Target, mouse Fgd5 (FYVE, RhoGEF and PH domain-containing protein 5): RALVIAQELLSSEKAYVQMLQHLSLDFHGAVLRALENVEQEGREPLAQEELRQGLRELPAICDLHQGILESLEQRLGDCGEGQPQVADIFLAREQEFEHHAAHILQFDRYLGLLAESCLLSPRLATTVREFEQSSQGGGQSMKHRMLRVVQRLFQYQVLLTDYLNNLCPDSAEYDNTQSALTLISKVTDRANES

Starting binder, a nanobody (VHH): QLQLVETGGGLVKPGGSLRLSCVVSGFTFSRHWMAWVRQAPGKELEWVSTIYPGGSHTWYEDSVKGRFTISTDNAKNTLYLQMSSLKPEDTAVYYCARMSDYMRTQYEYFDHWGQGTQVTVSS

Predicted complex (target, then binder):
């Protein structure tokens, strides 16, 4: 039973990484190029640099989850009928999850800066609109796509709770899963304080 | 059997108010993220609002923030959307939707939908 839940964690992580790759590789690059043109037109450099820095956090979040996905694939590819061992994958990345939470706290501000920049740059506005309407983007607003990032952290809580309930309480994996849940809960609590 | 049923739509003048209701059955309502999504005539689906029923966290599309309020009554398995200061551009079919607990693909944001209720804002 625990293995089934771990496999759900793997499959959902794969889908989530595909979404992040679209955001961090395709959208991020296009927006950064459009921002370069706005800077040459004498726009407010500080606000644009802040937006640029915020958008660069997307590749960092993508790298975190690619690492989680790769570790899950290795652990579950090697796991036969035995109890899976995946909780330490999350524990090993505590500092990265703290960074993830800090980025989430800034989402509304970054989206506001993007909206203001779109008012000043028709090219940037077109870029954002085209991404939002693309088939790969699923027709959802940028704000709704960023909400999926927050939702994923809550999905970890649900999945890890179900996983914990199917582990032997005497096992090291049980203890590690409790620790991972504590970590993720701190991150989600911090992410929702804004 | 899993069902989501919207009610409360109707015709209202600009500046008016409506409250939409969505009664759910067939799943543990208090453990799932729920949303309102709307579709204006000739337009694509537009996400409106999301609520996390395990906590008090709510999210809104910018165009409705400050005018719409999403809420739940877990004892009645009911999701609400209180709409005020309605504008003609709010005219749409409003759907209650359950957000997927995890993404199976990057395009599966909602796994269950209601039939929709029409809201028309017209003088």
């Amino acid at each position: 039973r625990a293995l089934v839940i771990a496999q759900e964690l793997l499959s959902s992580e794969k889908a989530y990484v595909q979404m992040l790759q679209h955001l961090s590789l395709d959208f991020h690059g296009a927006v950064l190029r459009a921002l370069e043109n706005v800077e040459q037109e004498g726009r407010e450099p500080l606000a644009q640099e802040e937006l640029r820095q915020g958008l660069r956090e997307l590749p960092a979040i993508c790298d975190l989850h690619q690492g989680i996905l790769e570790s899950l694939e290795q652990r579950l590819g090697d796991c036969g009928e035995g109890q899976p061992q995946v909780a330490d994958i999350f524990l090993a990345r505590e500092q990265e999850f703290e960074h993830h939470a800090a980025h989430i706290l800034q989402f509304d501000r970054y989206l506001g800066l993007l909206a203001e920049s779109c008012l000043l740059s028709p090219r940037l506005a077109t870029t954002v609109r085209e991404f939002e309407q693309s088939s790969q983007g699923g027709g959802q607003s940028m704000k709704h796509r960023m909400l999926r990032v927050v939702q994923r952290l809550f999905q970890y809580q649900v999945l890890l709770t179900d996983y914990l309930n199917n582990l032997c309480p005497d096992s090291a994996e049980y203890d590690n899963t409790q620790s991972a849940l504590t970590l993720i809960s701190k991150v989600t609590d911090r992410a929702n304080e804004s | 059997q899993l069902q989501l049923v919207e009610t409360g739509g109707g015709l209202v003048k600009p500046g008016g108010s409506l409250r939409l209701s969505c009664v759910v059955s067939g799943f543990t309502f208090s453990r799932h993220w729920m949303a309102w999504v709307r579709q204006a005539p000739g337009k694509e689906l537009e996400w409106v609002s999301t609520i996390y029923p395990g906590g008090s966290h709510t999210w809104y599309e910018d165009s409705v923030k400050g005018r719409f309020t999403i809420s739940t009554d877990n004892a009645k398995n009911t999701l609400y959307l209180q709409m005020s200061s309605l504008k003609p551009e709010d005219t749409a079919v409003y759907y209650c939707a359950r957000m997927s607990d995890y993404m199976r693909t990057q395009y599966e944001y909602f796994d269950h939908w209601g039939q929709g209720t029409q809201v028309t804002v017209s003088s």

The site is mostly helical. The nanobody's W33, W47, Y52 and W59 cover a stretch of Fgd5 where hydrophobic L147 and F154 lie among polar K143, H144 and Q151. CDR3 crosses target R148 and Q155 and reaches target Y16 and M19. Numbering is sequential along each chain and follows no antibody scheme. All structures and binding changes are computed, not measured.

The first candidate carries D101Q in CDR3 and is predicted to bind neither more nor less strongly than the start. Position 101 hydrogen-bonds to target Q155 through its backbone both before and after, which may explain why the side chain's charge is dispensable. The starting design remains the current lead.

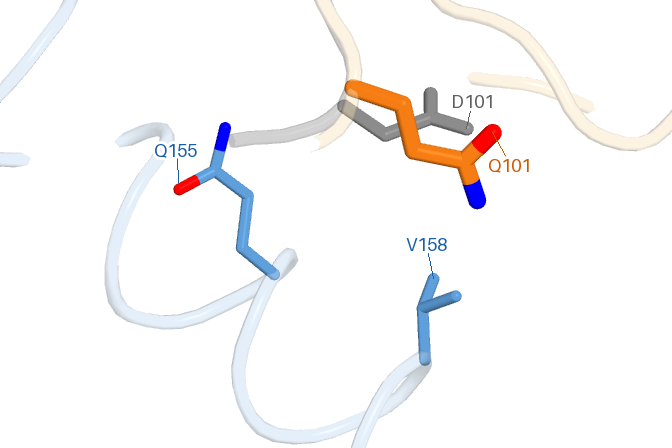
D101Q beside target Q155 and V158, with the old side chain in gray, the new one in orange and target residues in blue. The close-ups each come from a single predicted structure, whose polar contacts are dashed; only those that persist from model to model count as bonds in the text.

With R31W in CDR1 and D101L, the binder underperforms the current lead in the model. In the lead, R31 only grazes target V158 and D162, while D101 makes its backbone bond. The candidate has no reliable pose, so contacts cannot explain the drop.

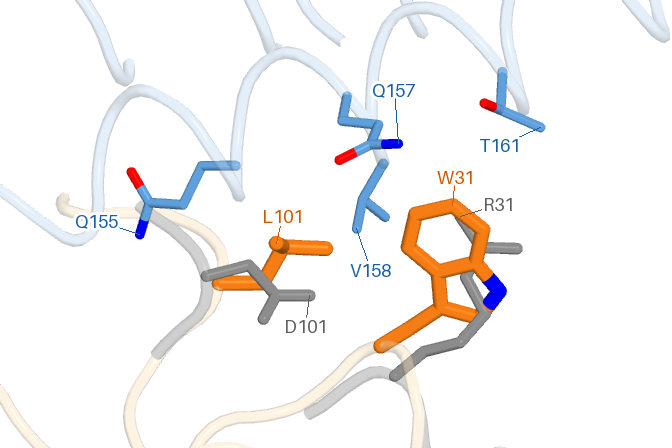
R31W and D101L near target Q155, Q157, V158 and T161, with the old binder laid onto the new pose.

Next is a binder carrying S100Q and Q106W in CDR3, which matches the current lead in predicted binding. The backbone hydrogen bond at 100 moves from target Q151 to Q155. Where Q106 rests on target M19, tryptophan also covers Q18, H22 and S135. The broader contact brings the pair no net benefit, and neither mutation is kept.

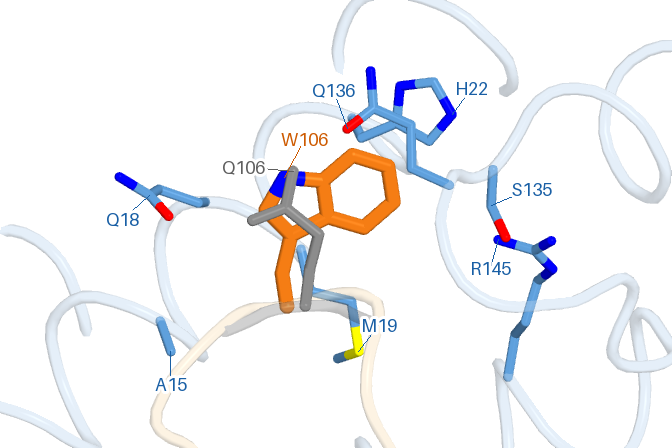
Q106W among target Q18, M19, H22 and S135.

The variant with M99E and D101V, both in CDR3, gains predicted affinity and becomes the current lead. Methionine at 99 simply lies against target R148, whereas glutamate forms a salt bridge with it and hydrogen-bonds to target H144 and Q151. V101 gives up the backbone bond to target Q155. A carboxylate in this basic, polar patch is the likely source of the gain, although the two mutations are not tested apart.

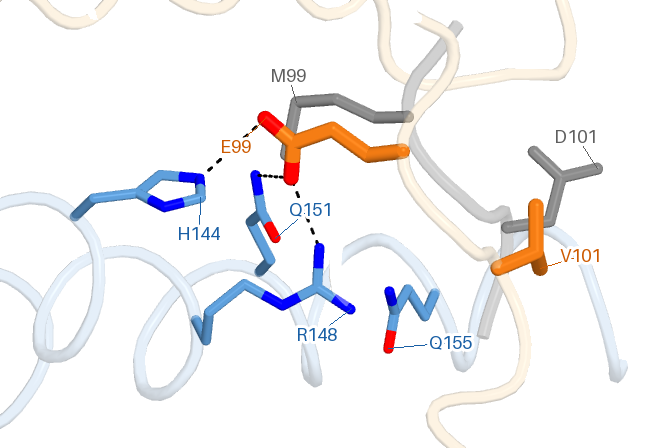
M99E and D101V with target H144, R148, Q151 and Q155.

Built from this new lead, a candidate with W59R in CDR2 and E99M is predicted to be a far weaker binder. It removes both the aromatic ring lying on target L147 and F154 and the carboxylate paired with target R148. Either loss could be costly, but there is no dependable pose to show what the replacements do.

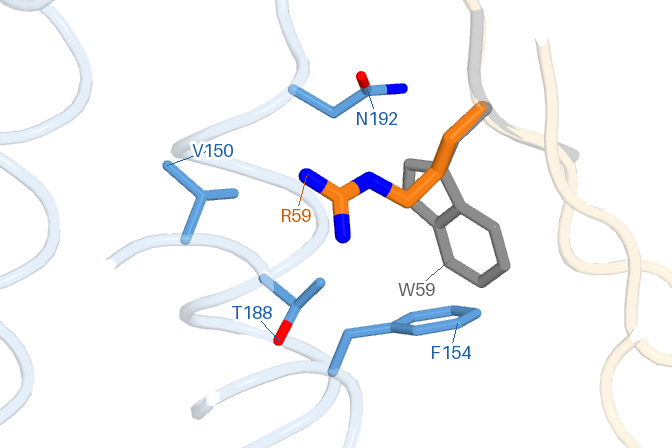
W59R near target V150, F154, T188 and N192, with the old binder laid onto the new pose.

With M103N alone in CDR3, the modelled binder probably underperforms the current lead, and it is set aside. Methionine sits against target Y16 and R148, while the shorter, polar asparagine only brushes target A15 and Q18. The pose also shifts, parting the binder's H57 from target N192. A hydrophobic side chain may help seat this part of the loop.

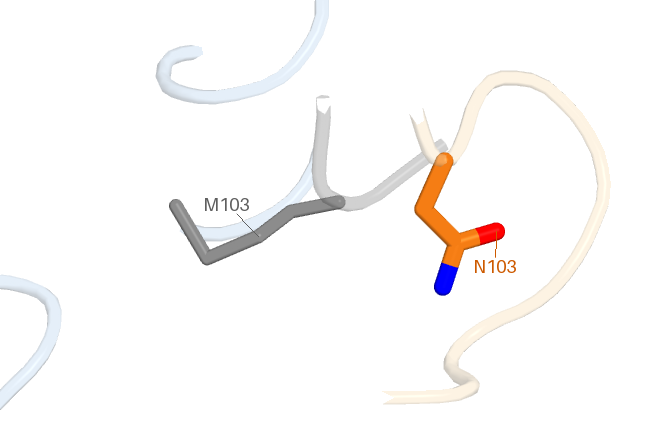
M103N, with the old binder laid onto the new pose and no target residue near enough to draw.

The binder carrying R31G matches the current lead in computed binding. In the lead, R31 forms a salt bridge with target D162; glycine loses it and makes only glancing contact with target F154. The bridge may be worth little, or new packing of the binder's W33 against target L147 and V150 may compensate. The lead keeps R31.

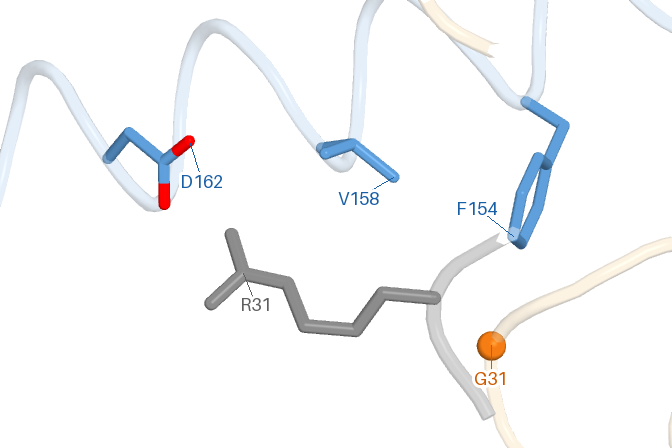
R31G with target F154, V158 and D162.

The variant with E99M and T105L in CDR3 loses a great deal of predicted affinity. It cannot be placed on the target with confidence. In the lead, T105 hardly reaches target A15, whereas E99 engages target H144, R148 and Q151. This second steep drop involving E99M points to the glutamate, though a harmful leucine cannot be excluded.

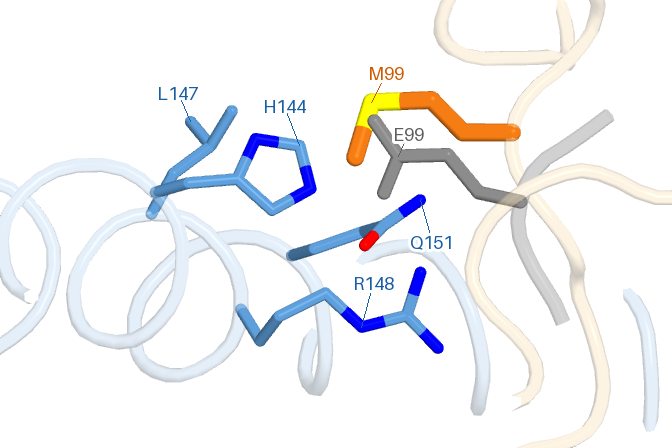
E99M with target H144, L147, R148 and Q151.

A candidate combining T50I in CDR2 with M103L is predicted to be neither stronger nor weaker than the current lead. Isoleucine lies against target L147, as threonine does. Leucine trades methionine's packing on target Y16 and R148 for a backbone hydrogen bond to target E8. The pose shifts, adding a bond from binder R31 to target Q157 but breaking the salt bridge from binder D62 to target K143. Gains and losses seem to cancel, and the lead stays.

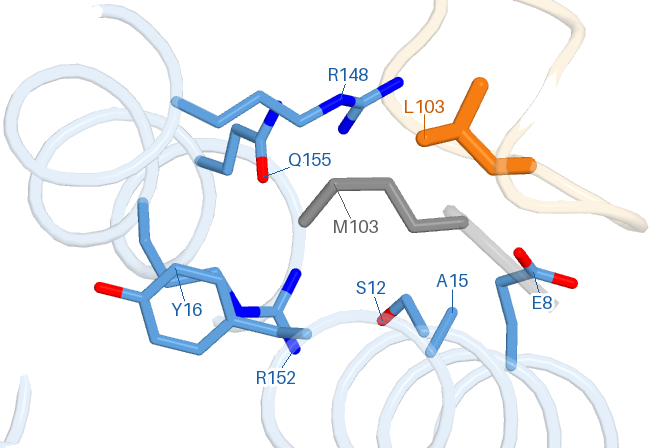
M103L among target E8, S12, Y16 and R148.

With H32Y in CDR1 and T50S, the binder is predicted to outperform the current lead by a wide margin, and both mutations are carried forward. H32 has no stable contact, but the longer tyrosine reaches hydrophobic target V158. Serine, lacking threonine's methyl group, largely lets go of target L147. Meanwhile the binder's W33 settles onto that leucine, and its W59 picks up target D108 and V150. The gain may come from the new aromatic contact, from more room for the tryptophans, or both.

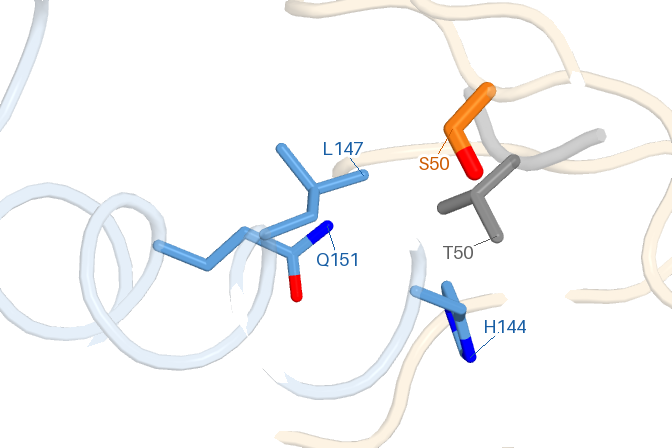
T50S with target H144, L147 and Q151.

The next binder carries Q106E, which improves predicted binding and gives a new current lead. Glutamate keeps glutamine's packing against target Q18 and M19 and its hydrogen bond to target H22. It loses a bond to the M19 backbone but adds packing against H22. The two side chains are nearly the same shape, so the benefit plausibly comes from a carboxylate being a better partner for the histidine.

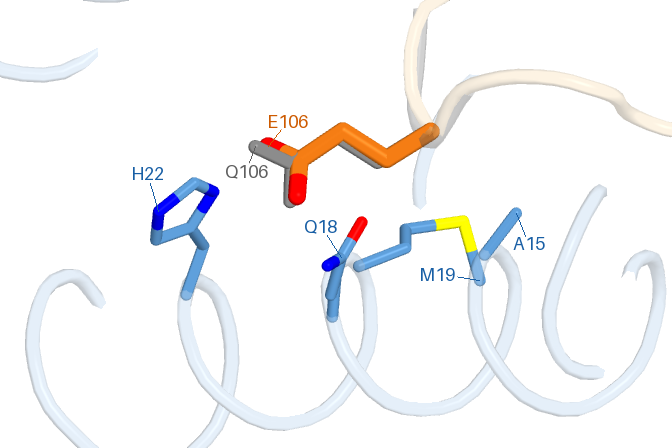
Q106E with target A15, Q18, M19 and H22.

The variant with Y102Q and E106Y in CDR3 loses predicted affinity. Y102 lies against target E8 and L159 and hydrogen-bonds to target D162, while glutamine offers only a hydrogen bond to E8. Tyrosine at 106 stays on target Q18 and M19 but loses H22. The binder's Y32 also leaves target V158. Either mutation could account for the decline.

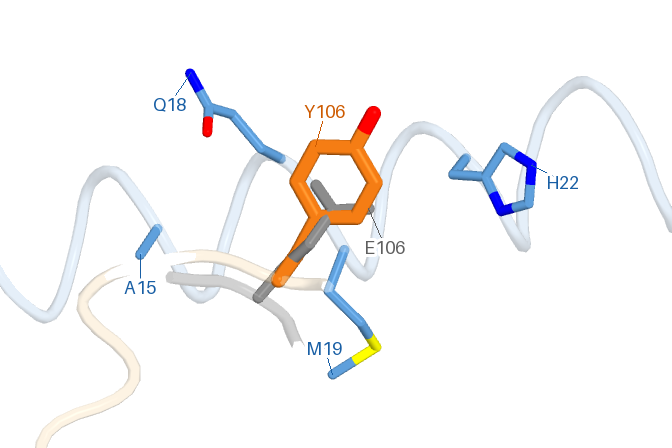
E106Y with target A15, Q18, M19 and H22.

A candidate with Y52N in CDR2 and E106L is computed to be a much weaker binder than the current lead. Asparagine exchanges the tyrosine's aromatic contact with target F154 for a hydrogen bond to target N192. Leucine still meets target Q18 and M19 but cannot hydrogen-bond to H22. The binder's Y32 and W59 lose packing too, so the cost may be spread across the interface.

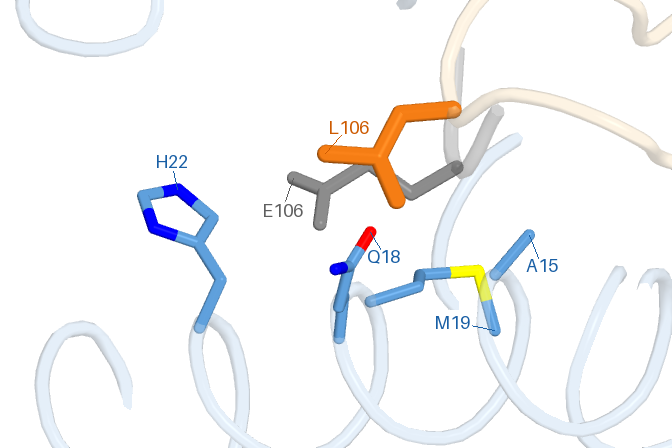
E106L with target A15, Q18, M19 and H22.

With Y102L and F110Q in CDR3, the binder is expected to underperform the current lead. Leucine preserves the packing against target E8 and L159 but has no hydroxyl for target D162. Glutamine scarcely reaches target H144, on which F110 rests. The lost hydrogen bond and the lost ring contact are both plausible causes.

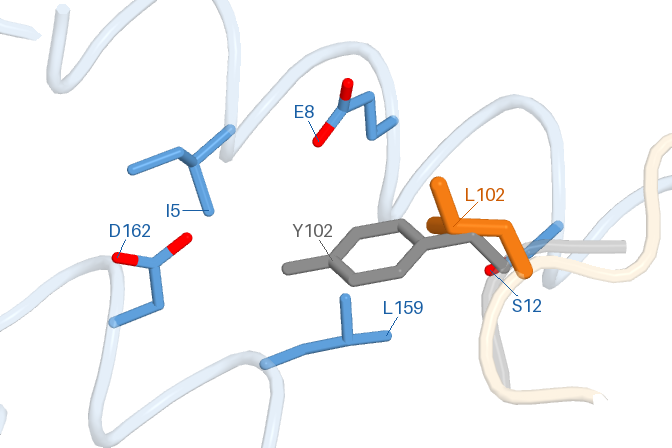
Y102L with target I5, E8, S12, L159 and D162.

The best design overall carries H32Y, T50S, M99E, D101V and Q106E. Its interface is modelled with confidence, and it is predicted to bind far better than the start.

Final sequence: QLQLVETGGGLVKPGGSLRLSCVVSGFTFSRYWMAWVRQAPGKELEWVSSIYPGGSHTWYEDSVKGRFTISTDNAKNTLYLQMSSLKPEDTAVYYCARESVYMRTEYEYFDHWGQGTQVTVSS

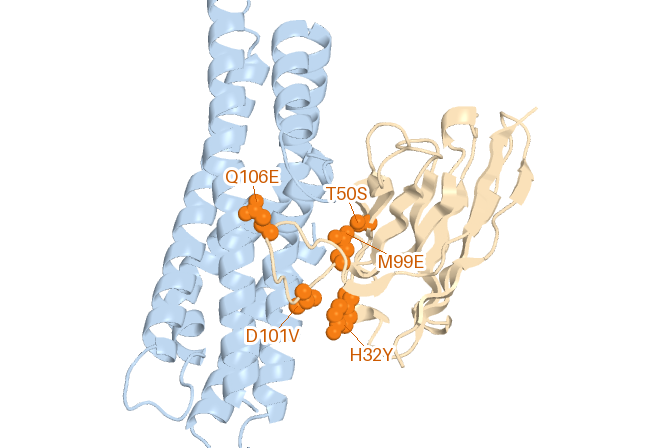
The final complex, with Fgd5 in pale blue, the nanobody in pale orange and side chains that differ from the start as orange spheres.

Against this site, the predictions favor acidic side chains at two binder positions: E99, facing target H144, R148 and Q151, and E106, beside target H22. They also favor aromatic cover for the hydrophobic surface, with the binder's W33 and W59 around target L147, Y52 on target F154, and Y32 on target V158, accompanied by a small serine at 50. Y102 supplies both packing and a hydrogen bond to target D162, and F110 lies on target H144. Of these preferences, only E106 is isolated by a single mutation; the rest are inferred from paired mutations or contacts.

Binder position 103 probably does better hydrophobic than small and polar, while the charges of R31 and D101 appear dispensable. The predictions argue against returning 99 to methionine, giving up the contact between 106 and target H22, combining W31 with L101, or stripping the rings from 52, 59, 102 and 110.